# A Minibinder Against a DUF47 Domain-Containing Protein, Question by Question

The target is a DUF47 domain-containing protein.

Target sequence: MAKNRNDYFELVKTQVSYCVQASVLLEDILGSYATCNLEEQREHMHDIEHKADEIHHDILSSLSAEFITPIDQEDILRLVQIIDDVTDALDEVVLECHMFHIAELPQGVHAFGKIVNRCVKALYEAAGELKSFKKPEKLRSLLVQVNTIEGEADAAYSEAIYKLFGEETDARKLIGGKAVYDCLENCCDLCEHAADVIDQIIIKNT
Starting binder sequence: MSWWLAFRAFRRRARRRRRSWLEAARNSGGAHARELFKELIQLLLEYQERKRRERERLYRRSSSSDSR

Structures and outcomes here are computed, not measured: each effect comes from comparing how a structure prediction model rates the interfaces it builds.

## Trial 1: L45F, S63K

The template, our running best, is for now the starting design. Both changes fall on the binder's second helix. Leu45 nestles among the target's His57, Leu60 and Ser61; Ser63 has no lasting contact. Does the L45F, S63K variant represent an improvement in binding to the target?

Prediction: No, a regression. The model gives no reliable placement for either new side chain, so the contacts cannot say why. Phe is bulkier than Leu and may fit poorly here, but Lys63 arrives with it. The template stays.

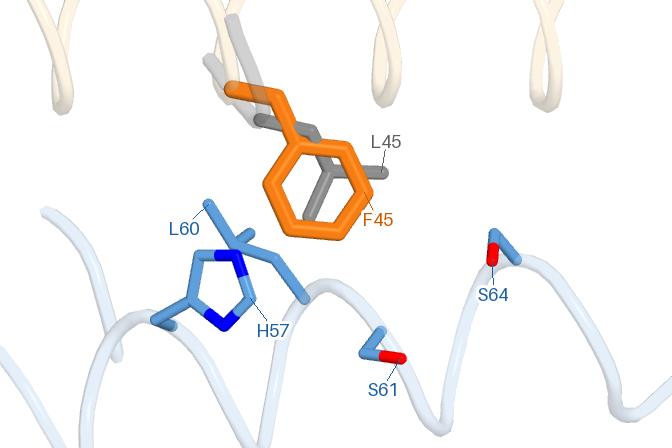
Close-up of L45F near target residues His57, Leu60, Ser61 and Ser64, with the old side chain gray, the new one orange and the target blue. The close-ups each come from a single predicted structure, whose polar contacts are dashed; the text follows the consensus of the predictions, so the two can differ.

## Trial 2: R11K, Y59W, S63K

On helix 1, the binder's Arg11 forms salt bridges with the target's Glu49, Asp88, Asp91 and Glu92. On helix 2, Tyr59 and Ser63 touch nothing steadily. Is it true that these three changes would leave binding to the target unaffected?

Prediction: No, binding would rise. The pose shifts. Lys11 keeps Asp88 and Glu92, Trp59 lies against Glu43 and His46, and Lys63 forms salt bridges with Glu39 and Glu43. A likely reason is that two idle positions now work, one through aromatic surface and one through positive charge, though the trial cannot separate them. All three changes enter the template.

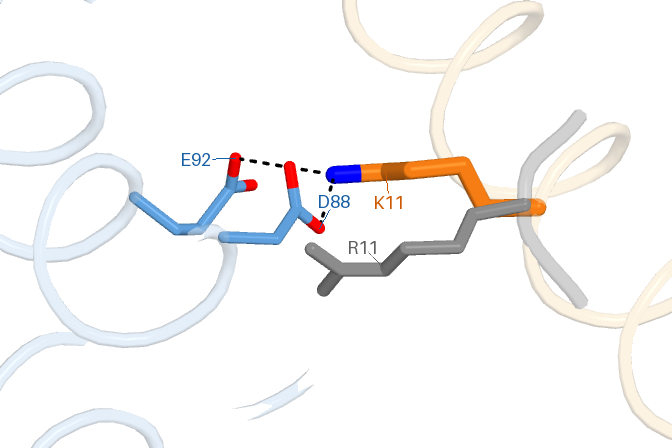
Close-up of R11K near target residues Asp88 and Glu92, with the old binder laid onto the new pose.

## Trial 3: F7Y, R55K

Phe7, on helix 1, has no lasting contact. Arg55, on helix 2, lies along the target's Glu49 and forms salt bridges with Glu49 and Asp88. If the F7Y, R55K variant were made, would it lose its predicted grip on the target?

Prediction: No, its grip stays the same. Lys55 holds Glu49 and Asp88 and adds a salt bridge with Asp91, while Tyr7 only grazes Asp88. Probably one positive side chain simply does the other's job at 55. The template stays.

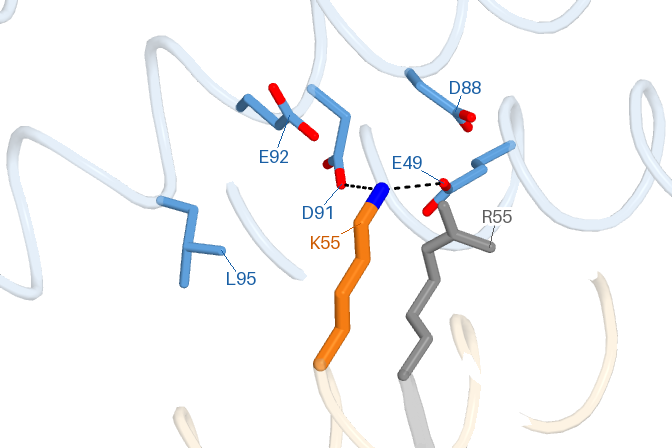
Close-up of R55K near target residues Glu49, Asp88, Asp91, Glu92 and Leu95.

## Trial 4: A25Y, L45F

Ala25, late in helix 1, makes no steady contact. Leu45 sits against the target's His57 and Leu60. Is A25Y with L45F something I'd regret ordering, binding-wise?

Prediction: Not really; binding is unchanged. Tyr25 reaches Glu74, and Phe45 covers His57, Leu60 and Ser61. Elsewhere, hydrogen bonds from Gln48 to His56 and from Ser62 to His98 disappear, so gains and losses may cancel. The template stays.

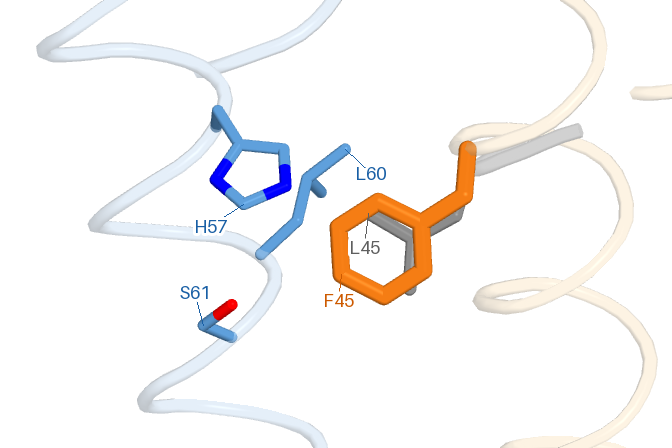
Close-up of L45F near target residues His57, Leu60 and Ser61.

## Trial 5: K11Q, L40I, W59E

Lys11 pairs with the target's Asp88 and Glu92, Leu40 on helix 2 meets Leu77, and Trp59 covers Glu43 and His46. Does the variant with all three changes represent an improvement in binding to the target?

Prediction: No, a large regression. No dependable new contacts can be read. One plausible reason is charge: Gln11 gives up a positive charge facing acids, and Glu59 puts a negative one near Glu43. The share owed to L40I is unknown. The template stays.

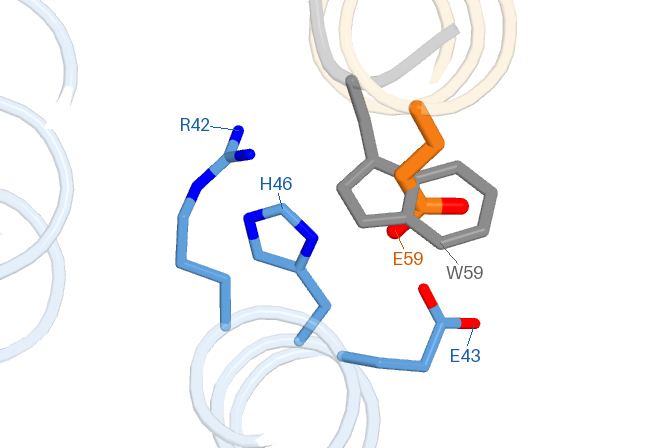
Close-up of W59E near target residues Arg42, Glu43 and His46.

## Trial 6: L40R, L45R

Two leucines on helix 2 face greasy target surface: Leu40 against Leu77, Leu45 against His57 and Leu60. Is it true that L40R with L45R would leave binding to the target unaffected?

Prediction: No, binding would drop sharply. The model cannot settle the arginines. Two charged side chains are probably costly where the neighbors are largely nonpolar. The template stays.

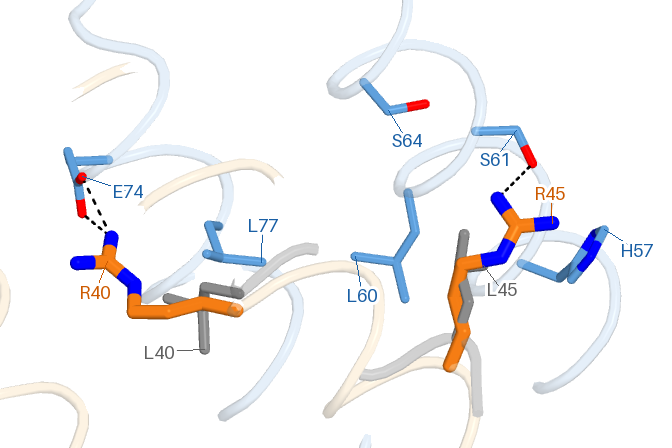
Close-up of L45R and L40R near target residues His57, Leu60, Ser61, Ser64, Glu74 and Leu77.

## Trial 7: F37I, R55Q, D66I

Phe37, early in helix 2, rests on the target's Gln73, Glu74 and Leu77. Arg55 pairs with Glu49 and Asp88. Asp66, in the binder's tail, sits near Glu39, a like charge. If this variant were made, would it lose its predicted grip on the target?

Prediction: Yes, its grip would loosen. The new side chains have no trustworthy positions. Replacing Arg55 with neutral Gln likely forfeits its salt bridges, and removing the awkward Asp66 does not rescue the set. The template stays.

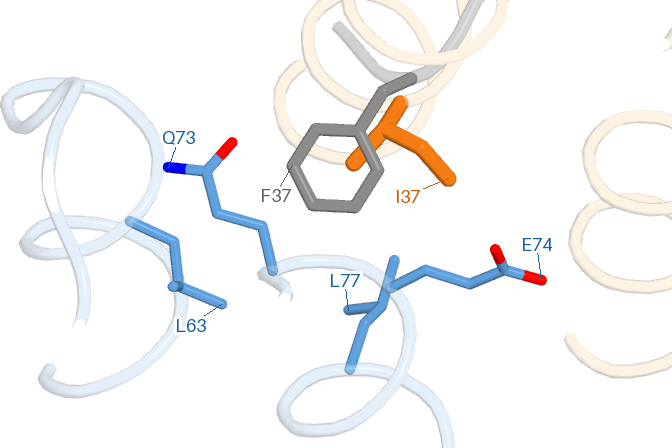
Close-up of F37I near target residues Leu63, Gln73, Glu74 and Leu77.

## Trial 8: L40S, L58Q

Leu40 touches the target's Leu77, and Leu58, farther along helix 2, touches Leu95. Is L40S with L58Q something I'd regret ordering, binding-wise?

Prediction: Probably; binding gets much worse. Neither replacement is placed with confidence. Both trade a nonpolar side chain for a polar one opposite a leucine, which likely weakens hydrophobic contact. The template stays.

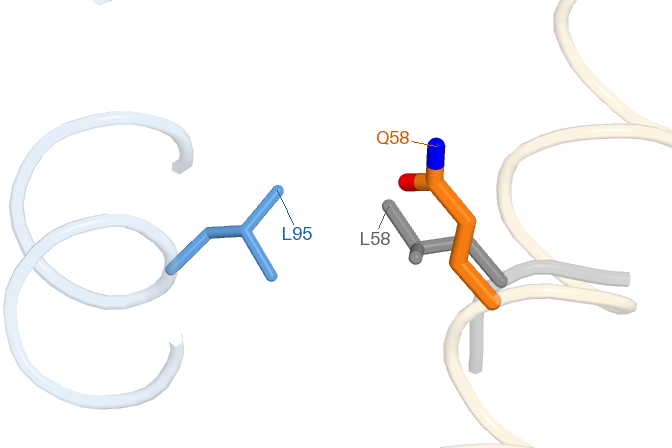
Close-up of L58Q near target residue Leu95.

## Trial 9: W4F, R55K

Trp4, near the start of helix 1, covers the target's Leu95, Met99 and Phe100. Arg55 again pairs with Glu49 and Asp88. Does the W4F, R55K variant represent an improvement in binding to the target?

Prediction: Yes, an improvement. Phe4 makes no lasting contact, while Lys55 pairs with Glu49, Asp88 and Asp91. The pose shifts: Leu58 gains Met99, and Trp59 leaves Glu43 and His46 for Val94. Perhaps the smaller Phe4 permits this move, but the two changes are not separated. Both join the template.

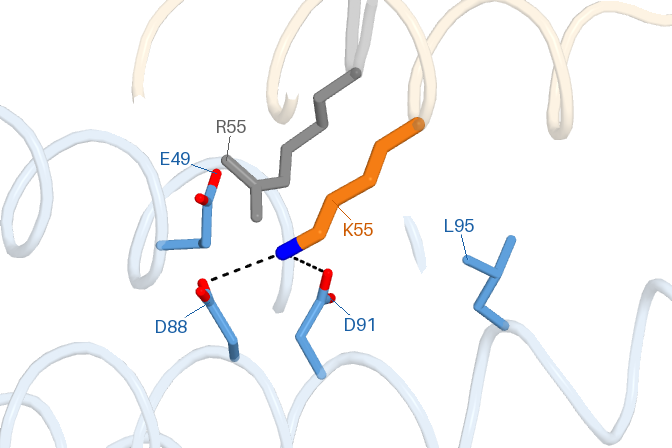
Close-up of R55K near target residues Glu49, Asp88, Asp91 and Leu95.

## Trial 10: L40E, L44F, K51R

In the shifted pose Leu40 only brushes the target's Leu77. Leu44 lies on Leu77 and Gln81, and Lys51 pairs with Asp84 and Asp88. Is it true that these changes would leave binding to the target unaffected?

Prediction: No, binding would fall steeply. No new contact is clear enough to read. Glu40 is a likely culprit, being charged beside a leucine, but Phe44 and Arg51 cannot be cleared or blamed. The template stays.

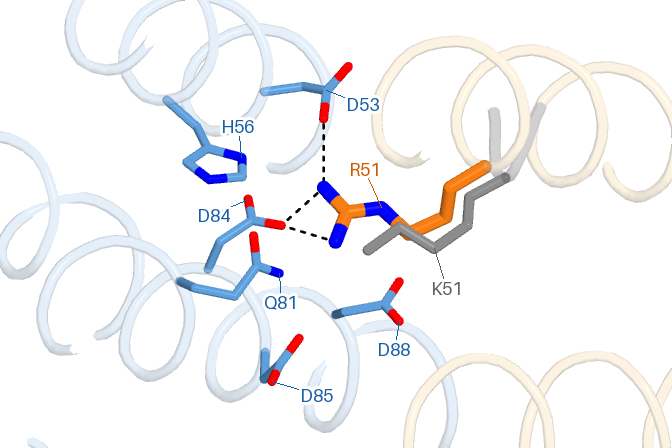
Close-up of K51R near target residues Asp53, His56, Gln81, Asp84, Asp85 and Asp88.

## Trial 11: F37S, K51H, K55R

Phe37 now covers the target's Leu63, Ser64 and Gln73. Lys51 pairs with Asp84 and Asp88, and Lys55 with Glu49, Asp88 and Asp91. If this variant were made, would it lose its predicted grip on the target?

Prediction: Yes, its grip would loosen greatly. The new side chains are left unresolved. Ser37 offers far less nonpolar surface than Phe, and His51 is less reliably charged than Lys; either could contribute. The template stays.

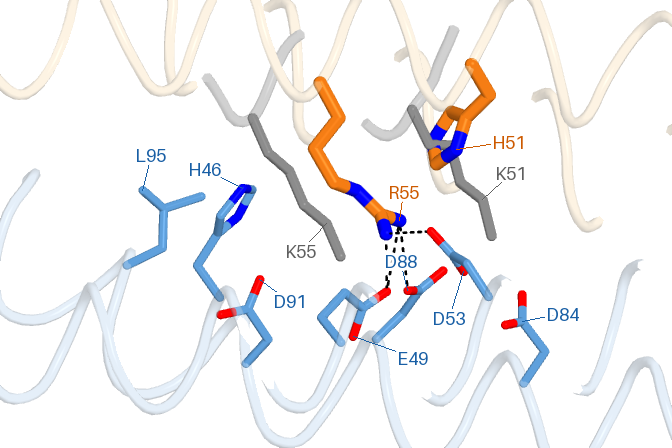
Close-up of K55R and K51H near target residues His46, Glu49, Asp53, Asp84, Asp88, Asp91 and Leu95.

## Trial 12: W21K, Q48K, R61V

Trp21 on helix 1 rests on the target's Glu74. Gln48 on helix 2 hydrogen-bonds to Asp53 and His56. Arg61 touches nothing steadily. Is this trio something I'd regret ordering, binding-wise?

Prediction: Probably; binding gets worse. Lys48 gains salt bridges with Asp53 and Asp84 but loses His56, while Lys21 and Val61 find no steady partner. The pose shifts too, and the contacts do not fully explain the drop. The template stays.

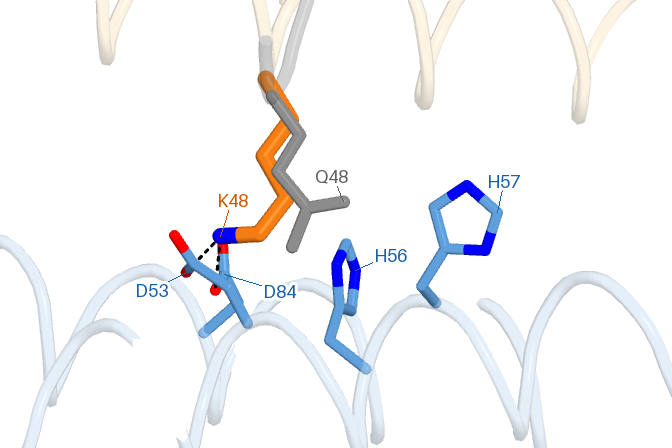
Close-up of Q48K near target residues Asp53, His56, His57 and Asp84.

## Trial 13: K38S, W59Y, R61K

Lys38 scarcely meets the target's Ser64, and Arg61 has no steady contact. Trp59 covers Arg42, Val94, Leu95 and His98. Does this variant represent an improvement in binding to the target?

Prediction: No, a regression. Tyr59 keeps only Arg42; Ser38 and Lys61 hold nothing. The smaller aromatic ring probably covers less of this patch. The template stays.

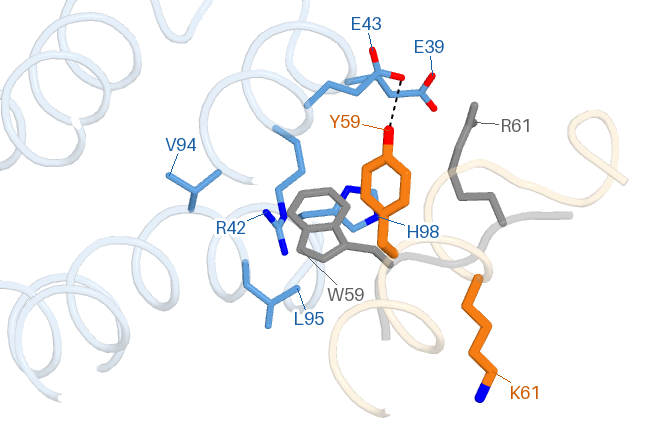
Close-up of W59Y and R61K near target residues Glu39, Arg42, Glu43, Val94, Leu95 and His98.

## Trial 14: L44M, K55Y, L58I

Leu44 lies on the target's Leu77 and Gln81. Lys55 pairs with Glu49, Asp88 and Asp91. Leu58 sits on Leu95 and Met99, and its backbone hydrogen-bonds to His98. Is it true that these changes would leave binding to the target unaffected?

Prediction: No, binding would drop heavily. The new contacts are not resolved. Tyr55 lacks the positive charge that faces three acids, a likely part of the loss. The template stays.

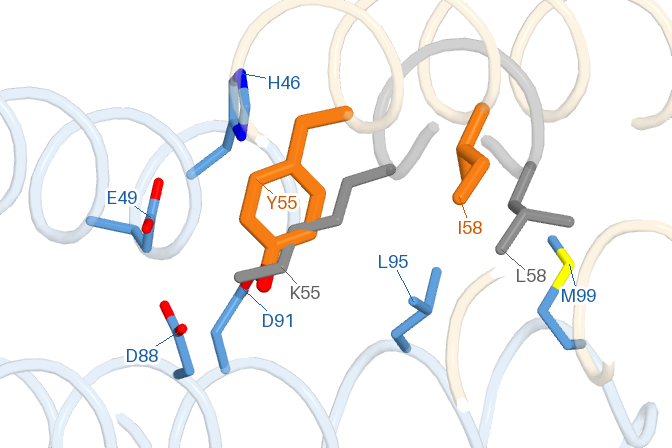
Close-up of K55Y and L58I near target residues His46, Glu49, Asp88, Asp91, Leu95 and Met99.

## Trial 15: L40F, L44V, E56R

Leu40 grazes the target's Leu77, Leu44 covers Leu77 and Gln81, and Glu56 grazes His46. If this variant were made, would it lose its predicted grip on the target?

Prediction: No, its grip stays the same. Phe40 sits firmly on Leu77, Val44 meets Leu60 and Gln81, and Arg56 merely nears Arg42. The pose shifts, and Trp21 loses Glu74. Keeping 40 and 44 nonpolar probably preserves the balance. The template stays.

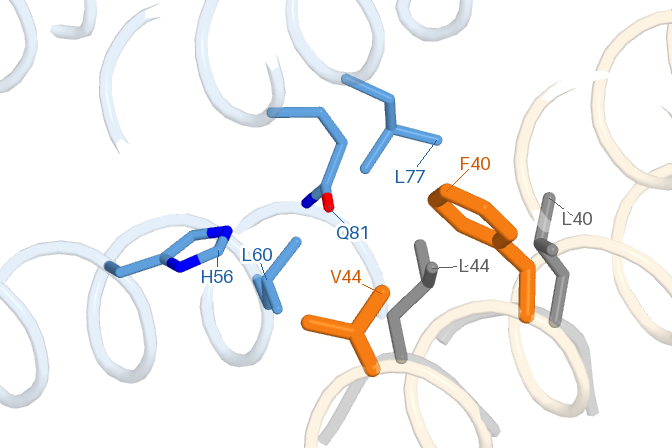
Close-up of L44V and L40F near target residues His56, Leu60, Leu77 and Gln81.

## Trial 16: L44I, L45F, K51R

All three changes lie on helix 2. Leu44 touches the target's Leu77 and Gln81, Leu45 touches His57 and Leu60, and Lys51 pairs with Asp84 and Asp88. Is this trio something I'd regret ordering, binding-wise?

Prediction: No, it improves binding, and by a large margin. Ile44 adds Leu60, Phe45 keeps both its partners, and Arg51 adds a salt bridge with Asp53. The pose shifts, and Lys11 regains Asp88 and Glu92. Fuller nonpolar and charged contact is a fair inference, but no single change earns the credit. All three enter the template.

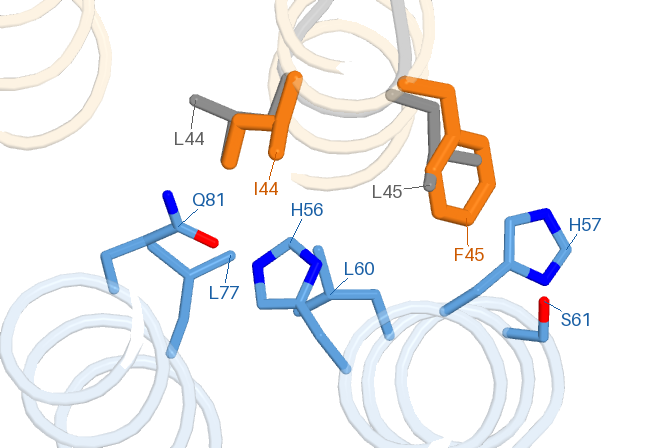
Close-up of L44I and L45F near target residues His56, His57, Leu60, Ser61, Leu77 and Gln81.

## Trial 17: R18W, L22F, K55A

On helix 1, Arg18 lies on the target's Gln81 and pairs with Asp85, while Leu22 covers Glu74, Leu77 and Arg78. Lys55 pairs with Glu49, Asp88 and Asp91. Does this variant represent an improvement in binding to the target?

Prediction: No, a severe regression. Phe22 keeps its partners, but Trp18 loses the salt bridge and Ala55 loses all three. Removing positive charge from an acidic patch is the likeliest reason. The template stays.

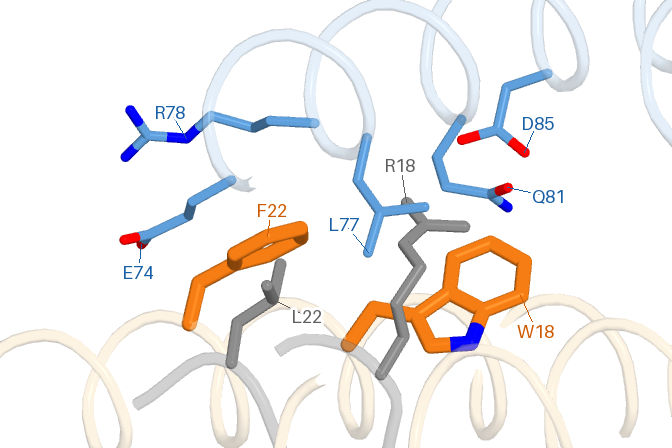
Close-up of L22F and R18W near target residues Glu74, Leu77, Arg78, Gln81 and Asp85.

## Trial 18: R8K, R18K, S62D

Arg8 hovers near the target's Glu92 and Glu96, Arg18 pairs with Asp85, and Ser62 touches His98. Is it true that these changes would leave binding to the target unaffected?

Prediction: Yes, essentially unaffected. Lys8 forms salt bridges with Glu92 and Glu96, Lys18 loses Asp85, and Asp62 stays on His98. Charge contacts gained and lost probably offset. The template stays.

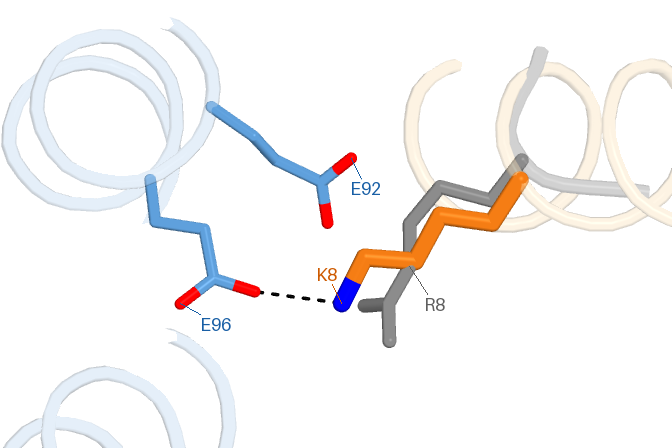
Close-up of R8K near target residues Glu92 and Glu96.

## What this target wants

The overall best is the design from trial 16, predicted to bind far better than the start.

Final binder sequence: MSWFLAFRAFKRRARRRRRSWLEAARNSGGAHARELFKELIQLIFEYQERRRREKERLWRRSKSSDSR

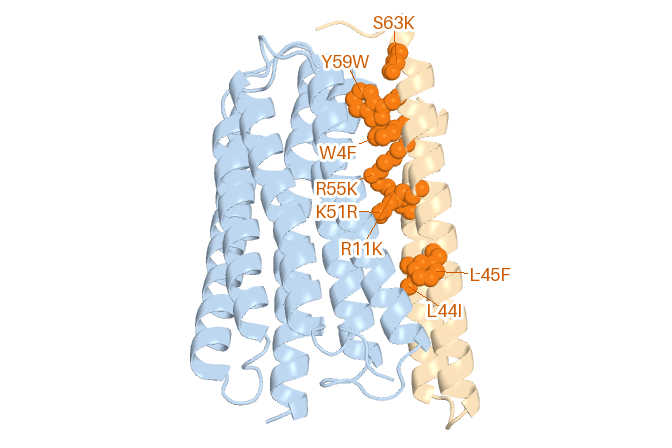
The whole final complex, with the target pale blue, the binder pale orange and the side chains that differ from the start shown as orange spheres.

The predictions favor a nonpolar strip on helix 2. Positions 37, 40, 44, 45 and 58 face target residues such as Leu60, Leu63, Leu77, Leu95 and Met99. Phe37 is best kept. Position 40 should stay nonpolar: Arg, Ser and Glu all appear in sharply worse variants, while Phe appears in a neutral one. Ile44 and Phe45 belong to the best design, yet Phe45 also appears in a worse and a neutral variant, so its value seems to depend on its surroundings.

Beside that strip, the target's acids, Glu49, Asp53, Asp84, Asp88, Asp91 and Glu92, call for positive side chains at 11, 51 and 55. Every variant with an uncharged residue at 55 fares worse, always alongside other changes. Position 59 favors Trp, which covers Arg42, Val94, Leu95 and His98; Tyr and Glu both come with losses.

What to avoid, then, is charge or polarity in the nonpolar strip, and neutral side chains facing the acids. Since nearly every trial mixes changes, these are leanings of the model, not proven rules.